# Shaping a minibinder against shikimate kinase

The starting design is a helical minibinder of 63 residues that rests its first and third helices against a shikimate kinase from Lewinellaceae.

Starting design: SEREKALRFLYAMRDILKDYNPDLADAISRAIDLIERNGFGKEERAAFEEVRREIFYYYFYVF

Target: MNFILITGPPAVGKMTVGEHLAERLDYKLFHNHYSIELALSMFPYGTEDFEAVNQGIRDLVFKTAAQSKSLKGLIFTLVWAFDLEEDWEYVRKIKAHFEPHDWDFYFVELYAPMDVRLERNKTPRRLAAKASKRDVESSDRGVREMEEEFEMNTDGSGIGEANYLWIDNSDLSATAVAERVIREFGLGD

In silico complex, binder last:
């Protein structure tokens, strides 16, 4: 069974690549926002109850998936600040759920220049009945500020993992990226 | 300068986040006040780093 972690800055296409990989490989895609949105529906951010639900759901999903015989693989997406030790610790915590079981880890780092990512992010808004936190996350201002402050890409020299790809996707479709990941890692049938 | 870059980031993120997380916006304001009054020595850098981590986690893990 295979675990694929897709990392990269906002608007680089992590979710779309993850969706194509899930479809091609018959893997399950787990979005970090699934647990967050459920916890926020019940509890304010930063409360003890919010943290218990958000982290509890993630831990339960990973623990259950690691022991499952019904899954072929799992795909997880993350904005990883490589200059924050806490994000390195979080990735190690995720891996620890799977290490006692028969899972292989694969890491895909996506890169595109900020101007390419901003252009990709010009999806028309459907309705503005309530300002979405995701709309602010993807705003040009937020993308520029977070890019300038945090290191959300490496230089591609490695992250200490044997199964690792660094892909500049500036001129690649999400399908082409997914096909390259499958080929380079020897995934699928 | 590092101080000016830190203040610029904190001002921008306070504006972005104030309507979504007022408590974090207040924490950002306290860090700004500290840096503006005292400069950017060891204690001010530590305060900046703590708020910087909280901003990252709220922005990508909650926001």
């Amino acid at each position: 069974m295979n675990f694929i972690l897709i990392t990269g800055p906002p608007a680089v296409g992590k979710m779309t690549v993850g969706e194509h990989l899930a479809e091609r490989l018959d893997y399950k895609l787990f979005h970090n926002h699934y647990s967050i949105e459920l916890a926020l529906s019940m509890f304010p951010y930063g409360t003890e109850d919010f943290e218990a639900v958000n982290q509890g759901i993630r831990d339960l999903v990973f623990k259950t998936a690691a022991q499952s015989k019904s899954l072929k693989g799992l795909i997880f997406t993350l904005v990883w600040a490589f200059d924050l030790e806490e994000d390195w610790e979080y990735v190690r915590k995720i891996k620890a759920h799977f290490e006692p079981h028969d899972w292989d880890f694969y890491f895909v780092e996506l890169y595109a220049p900020m101007d390419v990512r901003l252009e990709r992010n010009k999806t028309p808004r459907r309705l503005a009945a309530k300002a979405s936190k995701r709309d602010v996350e993807s705003s040009d201002r937020g993308v520029r500020e977070m890019e300038e402050e945090f290191e959300m890409n490496t230089d591609g020299s490695g992250i200490g993992e044997a199964n690792y790809l660094w892909i500049d996707n500036s001129d690649l479709s999400a399908t082409a990226v997914a096909e390259r990941v499958i080929r380079e890692f020897g995934l699928g049938d | 300068s590092e101080r000016e870059k830190a203040l610029r980031f904190l001002y921008a993120m306070r504006d972005i986040l104030k309507d979504y997380n007022p408590d974090l916006a207040d924490a950002i304001s306290r860090a700004i006040d500290l840096i503006e009054r005292n400069g950017f020595g060891k204690e001010e850098r530590a305060a900046f780093e703590e708020v910087r981590r909280e901003i990252f986690y709220y922005y990508f893990y909650v926001f």

On the binder's helix 1, Phe9 lies against target Met146, Glu149 and Phe150, while Arg8 pairs with target Glu145 and Glu148. On helix 3, Arg52 bridges target Asp83 and Glu149, and Phe56 occupies a hydrophobic patch around target Val79, Ala81 and Phe150. All structures here, and all gains, losses and neutral effects, are computed estimates rather than measurements.

Each variant is compared with the parent sequence, the best design up to that point. Residues belong to the binder unless marked as the target's.

## Tyr9, Leu48 and Glu52

How do tyrosine in place of Phe9, leucine in place of Phe48 and glutamate in place of Arg52 affect binding strength?

Predicted strength falls sharply. The variant cannot be placed reliably, so only the old contacts offer clues. Glu52 would put a negative charge beside target Asp83 and Glu149, a plausible source of repulsion, though the other substitutions may contribute.

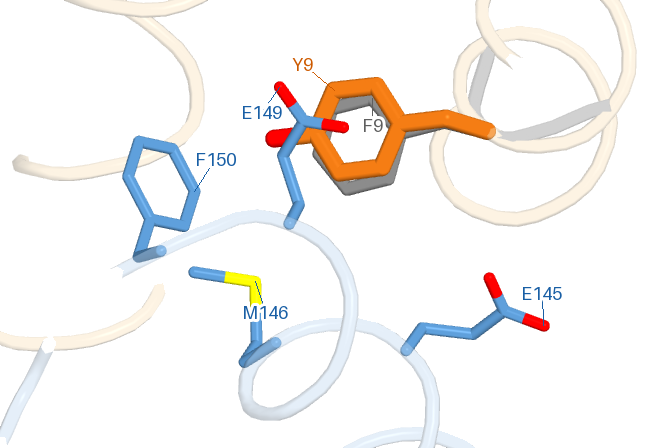
Tyrosine in place of Phe9, overlaid on the earlier pose near target Met146 and Phe150, with the old side chain gray, the new one orange and target residues blue. These views use one predicted model apiece and draw its polar contacts as dashes; only those that persist from model to model count as bonds in the text.

## Ala16, Phe20 and Phe59

If alanine in place of Ile16 and phenylalanine in place of both Tyr20 and Tyr59 were the only differences, would binding remain the same?

No, it is predicted to decrease greatly. Position 16 trades target Arg141 for Val136, position 20 moves to target Arg134, and Phe60 loses its backbone hydrogen bond to target His33. A new backbone bond from Phe59 to target Lys133 apparently cannot compensate.

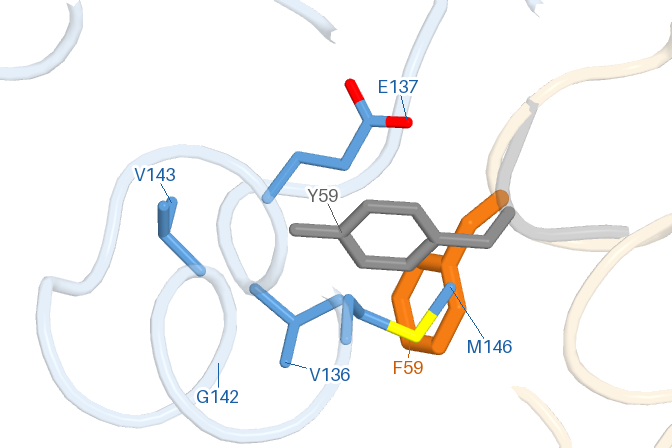
Phenylalanine in place of Tyr59, with target Val136, Gly142 and Met146.

## Ser13, Tyr56 and Gln63

Would a variant with serine in place of Met13, tyrosine in place of Phe56 and glutamine in place of Phe63 lose its grip?

No, its modelled grip stays about the same. Tyr56 adds hydrogen bonds to target Asp87 and the backbone of target Val79 and Ala81. However, the binder shifts, breaking salt bridges to target Arg141 and Glu148. Gains and losses may cancel, and the parent sequence is retained.

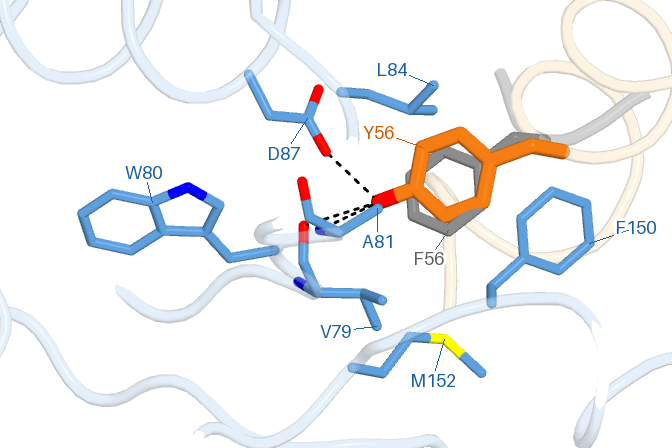
Tyrosine in place of Phe56, with target Val79, Ala81 and Asp87.

## Phe59 and Asn60

Do phenylalanine in place of Tyr59 and asparagine in place of Phe60 weaken binding?

No, they strengthen predicted binding, and both are carried forward. On helix 3, Phe59 keeps target Gly142 and Met146 and adds Val143, a nonpolar surface that may suit a ring without a hydroxyl. Asn60 retains only target Val79 from the old ring's partners, so its contacts do not explain the gain. Neither substitution is tested alone.

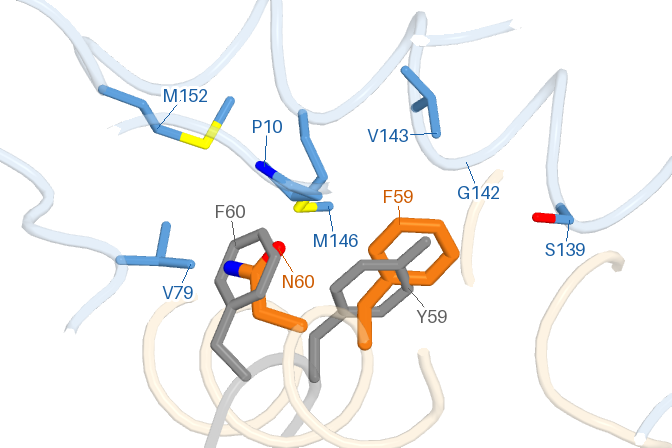
Phenylalanine in place of Tyr59 and asparagine in place of Phe60, with target Val79, Val143 and Met146.

## Gln9 and Ile48

Can you tell whether glutamine in place of Phe9 and isoleucine in place of Phe48 damage the interface?

Yes, binding is expected to suffer badly. Phe9 covers target Glu145, Met146, Glu149 and Phe150, whereas polar Gln9 reaches only target Glu149. Lost hydrophobic packing is a likely cause. Phe48 only grazes the target, but replacing it could disturb the binder's own fold.

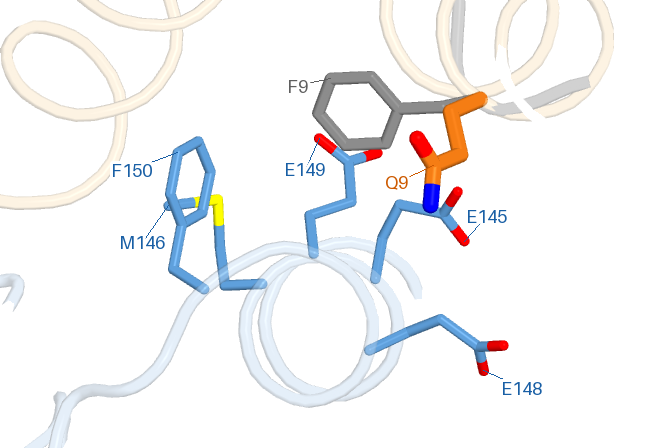
Glutamine in place of Phe9, with target Met146, Glu149 and Phe150.

## Tyr56 and Asn63

What do tyrosine in place of Phe56 and asparagine in place of Phe63 do to binding strength?

Computed strength decreases. Tyr56 again makes its hydrogen bonds, and terminal Asn63 exchanges packing on target Ser139 for a side-chain bond to target Arg126. Meanwhile, Phe9 and Met13 lose touch with target Met146. The new polar bonds may not repay that lost packing.

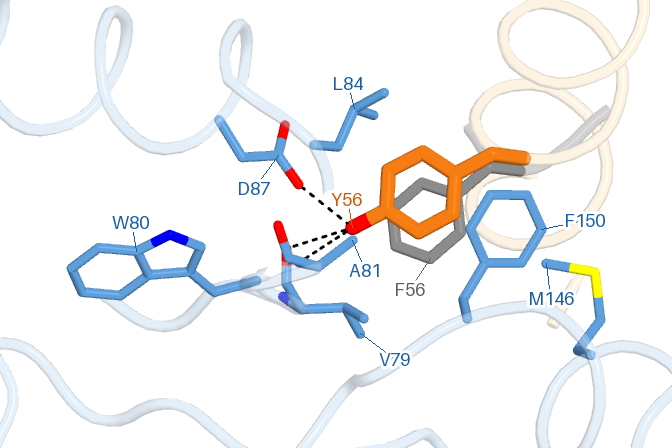
Tyrosine in place of Phe56, with target Val79, Asp87 and Met146.

## Ile13, Ala55 and Tyr59

With isoleucine in place of Met13, alanine in place of Ile55 and tyrosine in place of Phe59, would binding match the parent sequence's?

No, it is predicted to decrease. Ile13 gives up target Glu145, and Tyr59 bonds to the backbone of target Ser139 and Val143 instead of packing against the valine. Ala55, like isoleucine, hardly meets the target. Salt bridges to target Arg134 and Glu148 disappear, perhaps adding to the cost.

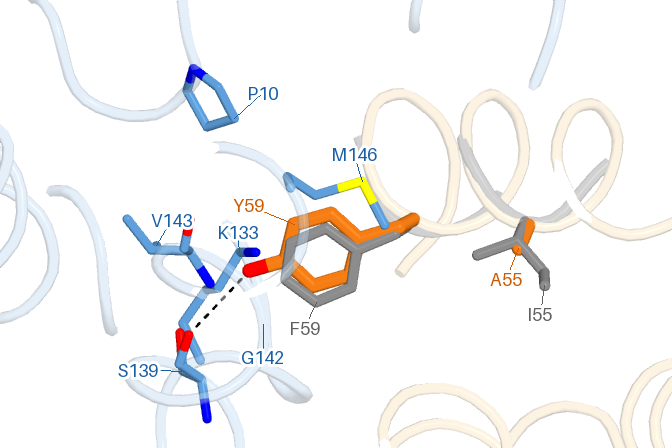
Tyrosine in place of Phe59 and alanine in place of Ile55, with target Ser139, Val143 and Met146.

## Lys52 and Leu59

Would lysine in place of Arg52 and leucine in place of Phe59 loosen the binder's grip?

Yes, its modelled grip loosens greatly. Lys52 still pairs with target Glu149 but loses that residue's backbone and target Asp83, probably because it lacks arginine's broad, branched head. Leu59 keeps only target Met146. Both substitutions look conservative, yet each gives up contacts.

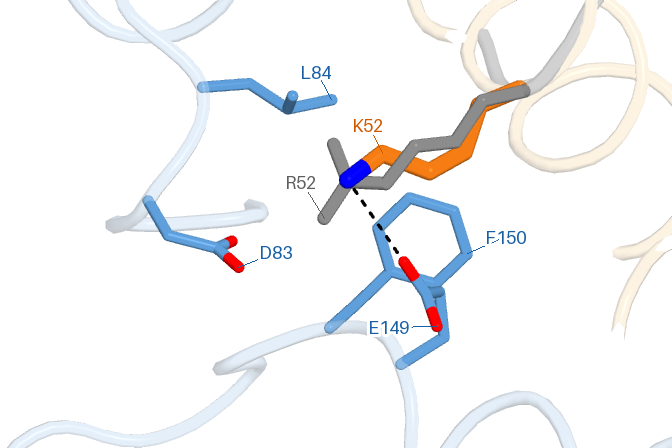
Lysine in place of Arg52, with target Asp83, Glu149 and Phe150.

## Gln12, Met56 and Phe57

Do glutamine in place of Ala12, methionine in place of Phe56 and phenylalanine in place of Tyr57 weaken binding?

Yes, the predicted loss is large. Gln12 gains a hydrogen bond to target Arg141, and Met56 stays in the hydrophobic patch, but Phe57 loses the bonds to target Asp87 and Tyr45. The missing hydroxyl at 57 and the more flexible chain at 56 are both plausible causes.

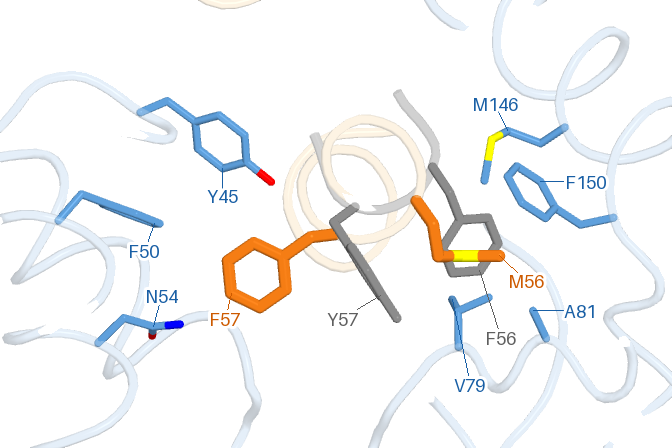
Methionine in place of Phe56 and phenylalanine in place of Tyr57, with target Tyr45, Val79 and Phe150.

## Tyr16 and Leu48

Would you expect tyrosine in place of Ile16 and leucine in place of Phe48 to damage the interface?

Yes, predicted binding suffers severely, and no dependable arrangement of the complex emerges. Ile16 fits against target Ser138 and Arg141, where a bulky ring might lack room. Every variant replacing Phe48 has also fared badly, so the cause is unresolved.

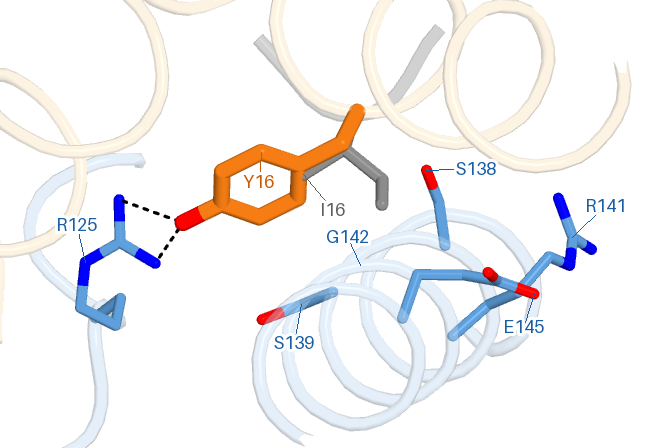
Tyrosine in place of Ile16, with target Ser138, Arg141 and Gly142.

## Glu19, Leu61 and Leu63

How does binding strength respond to glutamate in place of Asp19 and leucine in place of both Tyr61 and Phe63?

It is predicted to decrease. Glu19 preserves the salt bridge to target Arg134. Leu61 keeps target Ile36 but loses target Tyr45, while Leu63 only brushes target Ser139 and loses the backbone bond to target Arg126. The leucines therefore seem the likelier cause.

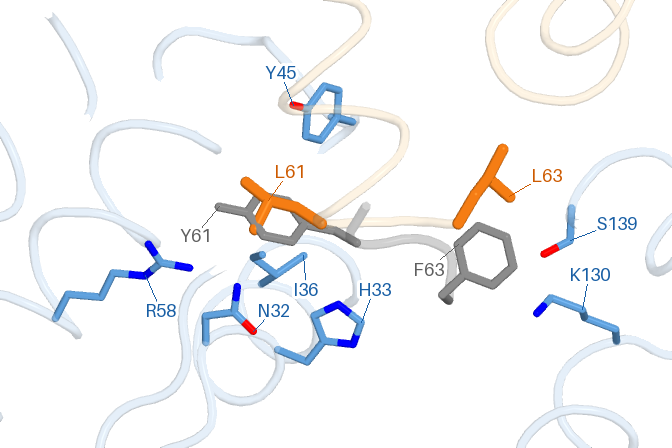
Leucine in place of Tyr61 and Phe63, with target Ile36, Tyr45 and Ser139.

## Ile9 and Ser20

If isoleucine in place of Phe9 and serine in place of Tyr20 were the only differences, would binding be unchanged?

No, computed binding drops steeply. Although hydrophobic, Ile9 misses target Met146 and Phe150, suggesting that reach and shape matter here. Ser20 leaves target Asp135, and neighbouring Asp19 loses its salt bridge, so helix 1 sheds contacts around both substitutions.

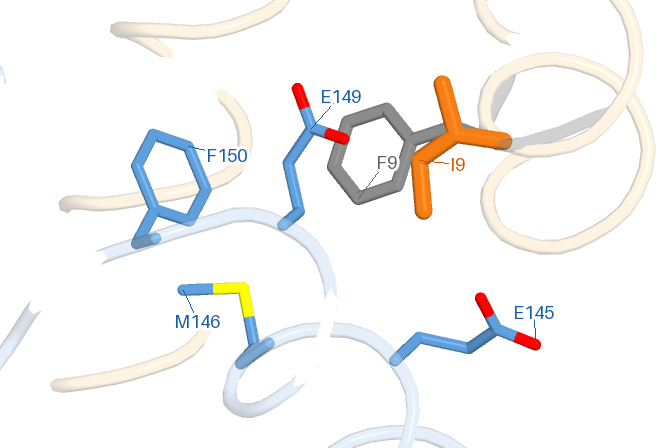
Isoleucine in place of Phe9, with target Glu145, Met146 and Phe150.

## Ser16 and Tyr63

Would a variant with serine in place of Ile16 and tyrosine in place of Phe63 lose grip on the target?

Yes, its predicted grip is much looser. Tyr63 packs more widely and forms hydrogen bonds with target Ser139, but small, polar Ser16 loses target Arg141, and Arg8 parts from target Glu148. The losses on helix 1 may outweigh additions at the chain's end.

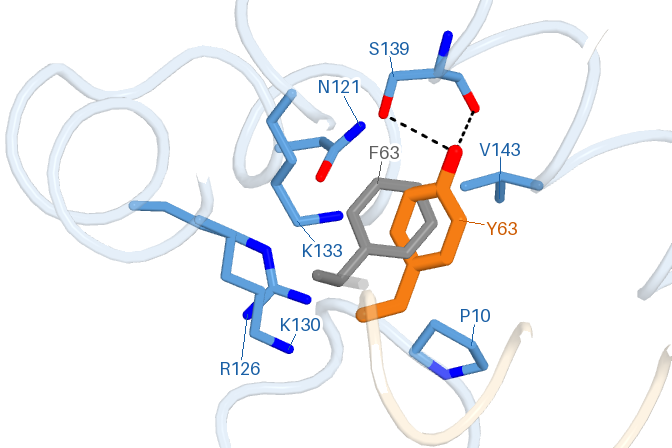
Tyrosine in place of Phe63, with target Pro10, Arg126 and Ser139.

## Thr56, Met57 and Gln63

Do threonine in place of Phe56, methionine in place of Tyr57 and glutamine in place of Phe63 weaken binding?

Yes, modelled binding is far weaker. Thr56 no longer reaches target Val79, Ala81 or Met152, Met57 loses target Asp87, and Gln63 makes only glancing contact. The binder shifts and Arg53 separates from target Glu86, suggesting that these rings together help seat helix 3.

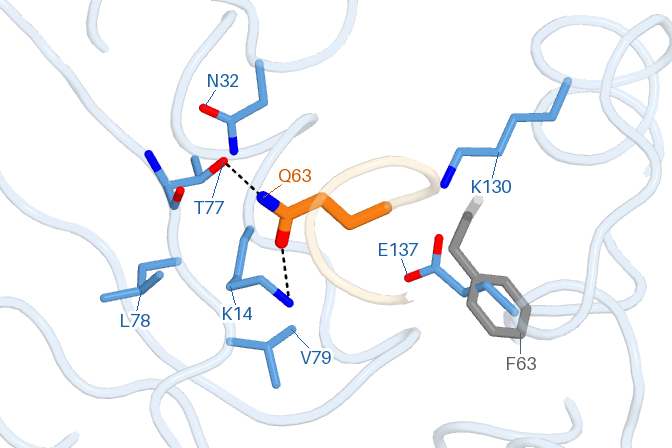
Glutamine in place of Phe63, with the old binder overlaid on the new pose near target Lys14, Val79 and Lys130.

## Arg5, Ser12 and Glu61

Can you tell whether arginine in place of Lys5, serine in place of Ala12 and glutamate in place of Tyr61 damage the interface?

No, binding is expected to benefit, and all three enter the parent sequence. Lys5 has no lasting partner, whereas Arg5 forms a salt bridge with target Glu149. Ser12 adds a hydrogen bond to target Glu145. Glu61 bonds to target Tyr45 while keeping target Ile36 and the backbone bond to target His33. These polar additions probably help because the central packing survives, though their separate shares are unknown.

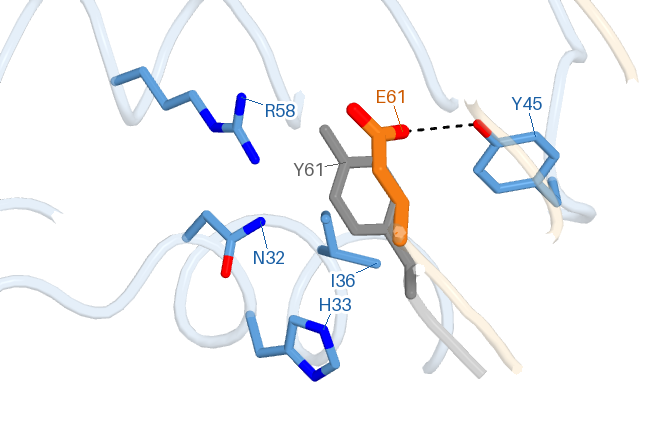
Glutamate in place of Tyr61, with target His33, Ile36 and Tyr45.

## Asp5 and Arg9

What impact do aspartate in place of Arg5 and arginine in place of Phe9 have on binding strength?

Predicted strength falls sharply, leaving no trustworthy model of the new contacts. Asp5 would presumably repel target Glu149, while Arg9 would bring a charge against nonpolar target Met146 and Phe150.

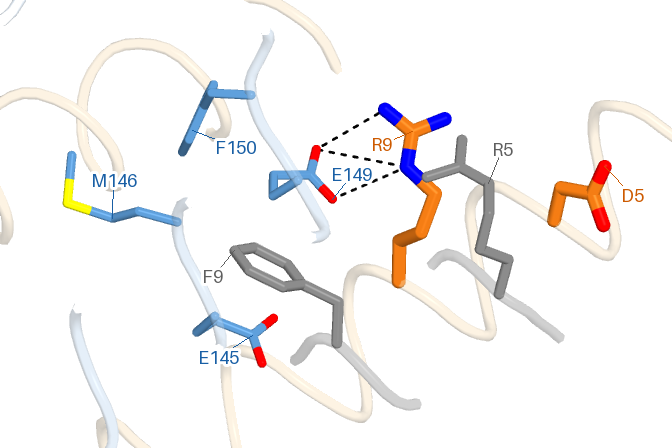
Arginine in place of Phe9 and aspartate in place of Arg5, with target Met146, Glu149 and Phe150.

## What this target wants from a binder

The best design carries Arg5, Ser12, Phe59, Asn60 and Glu61. Its interface is confidently modelled, and it is predicted to bind far better than the starting design.

Final design: SERERALRFLYSMRDILKDYNPDLADAISRAIDLIERNGFGKEERAAFEEVRREIFYYFNEVF

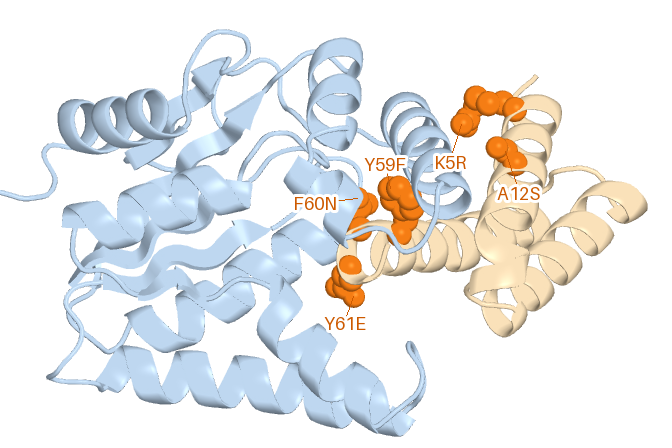
The whole final complex, with the target pale blue, the binder pale orange and side chains that differ from the start as orange spheres.

The predictions favor an aromatic centre: Phe9 against target Met146 and Phe150, Phe56 against target Val79 and Ala81, and Phe59 against target Gly142 and Val143. Beside these, they favor Ile16 against target Arg141 and Tyr57 bonded to target Asp87, while position 60 accepts the smaller asparagine.

Around that centre, they favor complementary charges and hydrogen bonds. Arg5, Arg8, Arg52 and Arg53 face the target's acidic residues, Asp15 and Asp19 meet target Arg141 and Arg134, and Ser12 and Glu61 bond to target Glu145 and Tyr45.

Because every variant combines substitutions, advice on single positions remains an inference. The predictions argue against acidic residues facing target Glu149, non-aromatic side chains at 9, 56 or 59, replacing Ile16 or Phe48, and gaining hydrogen bonds at the expense of helix 1's packing.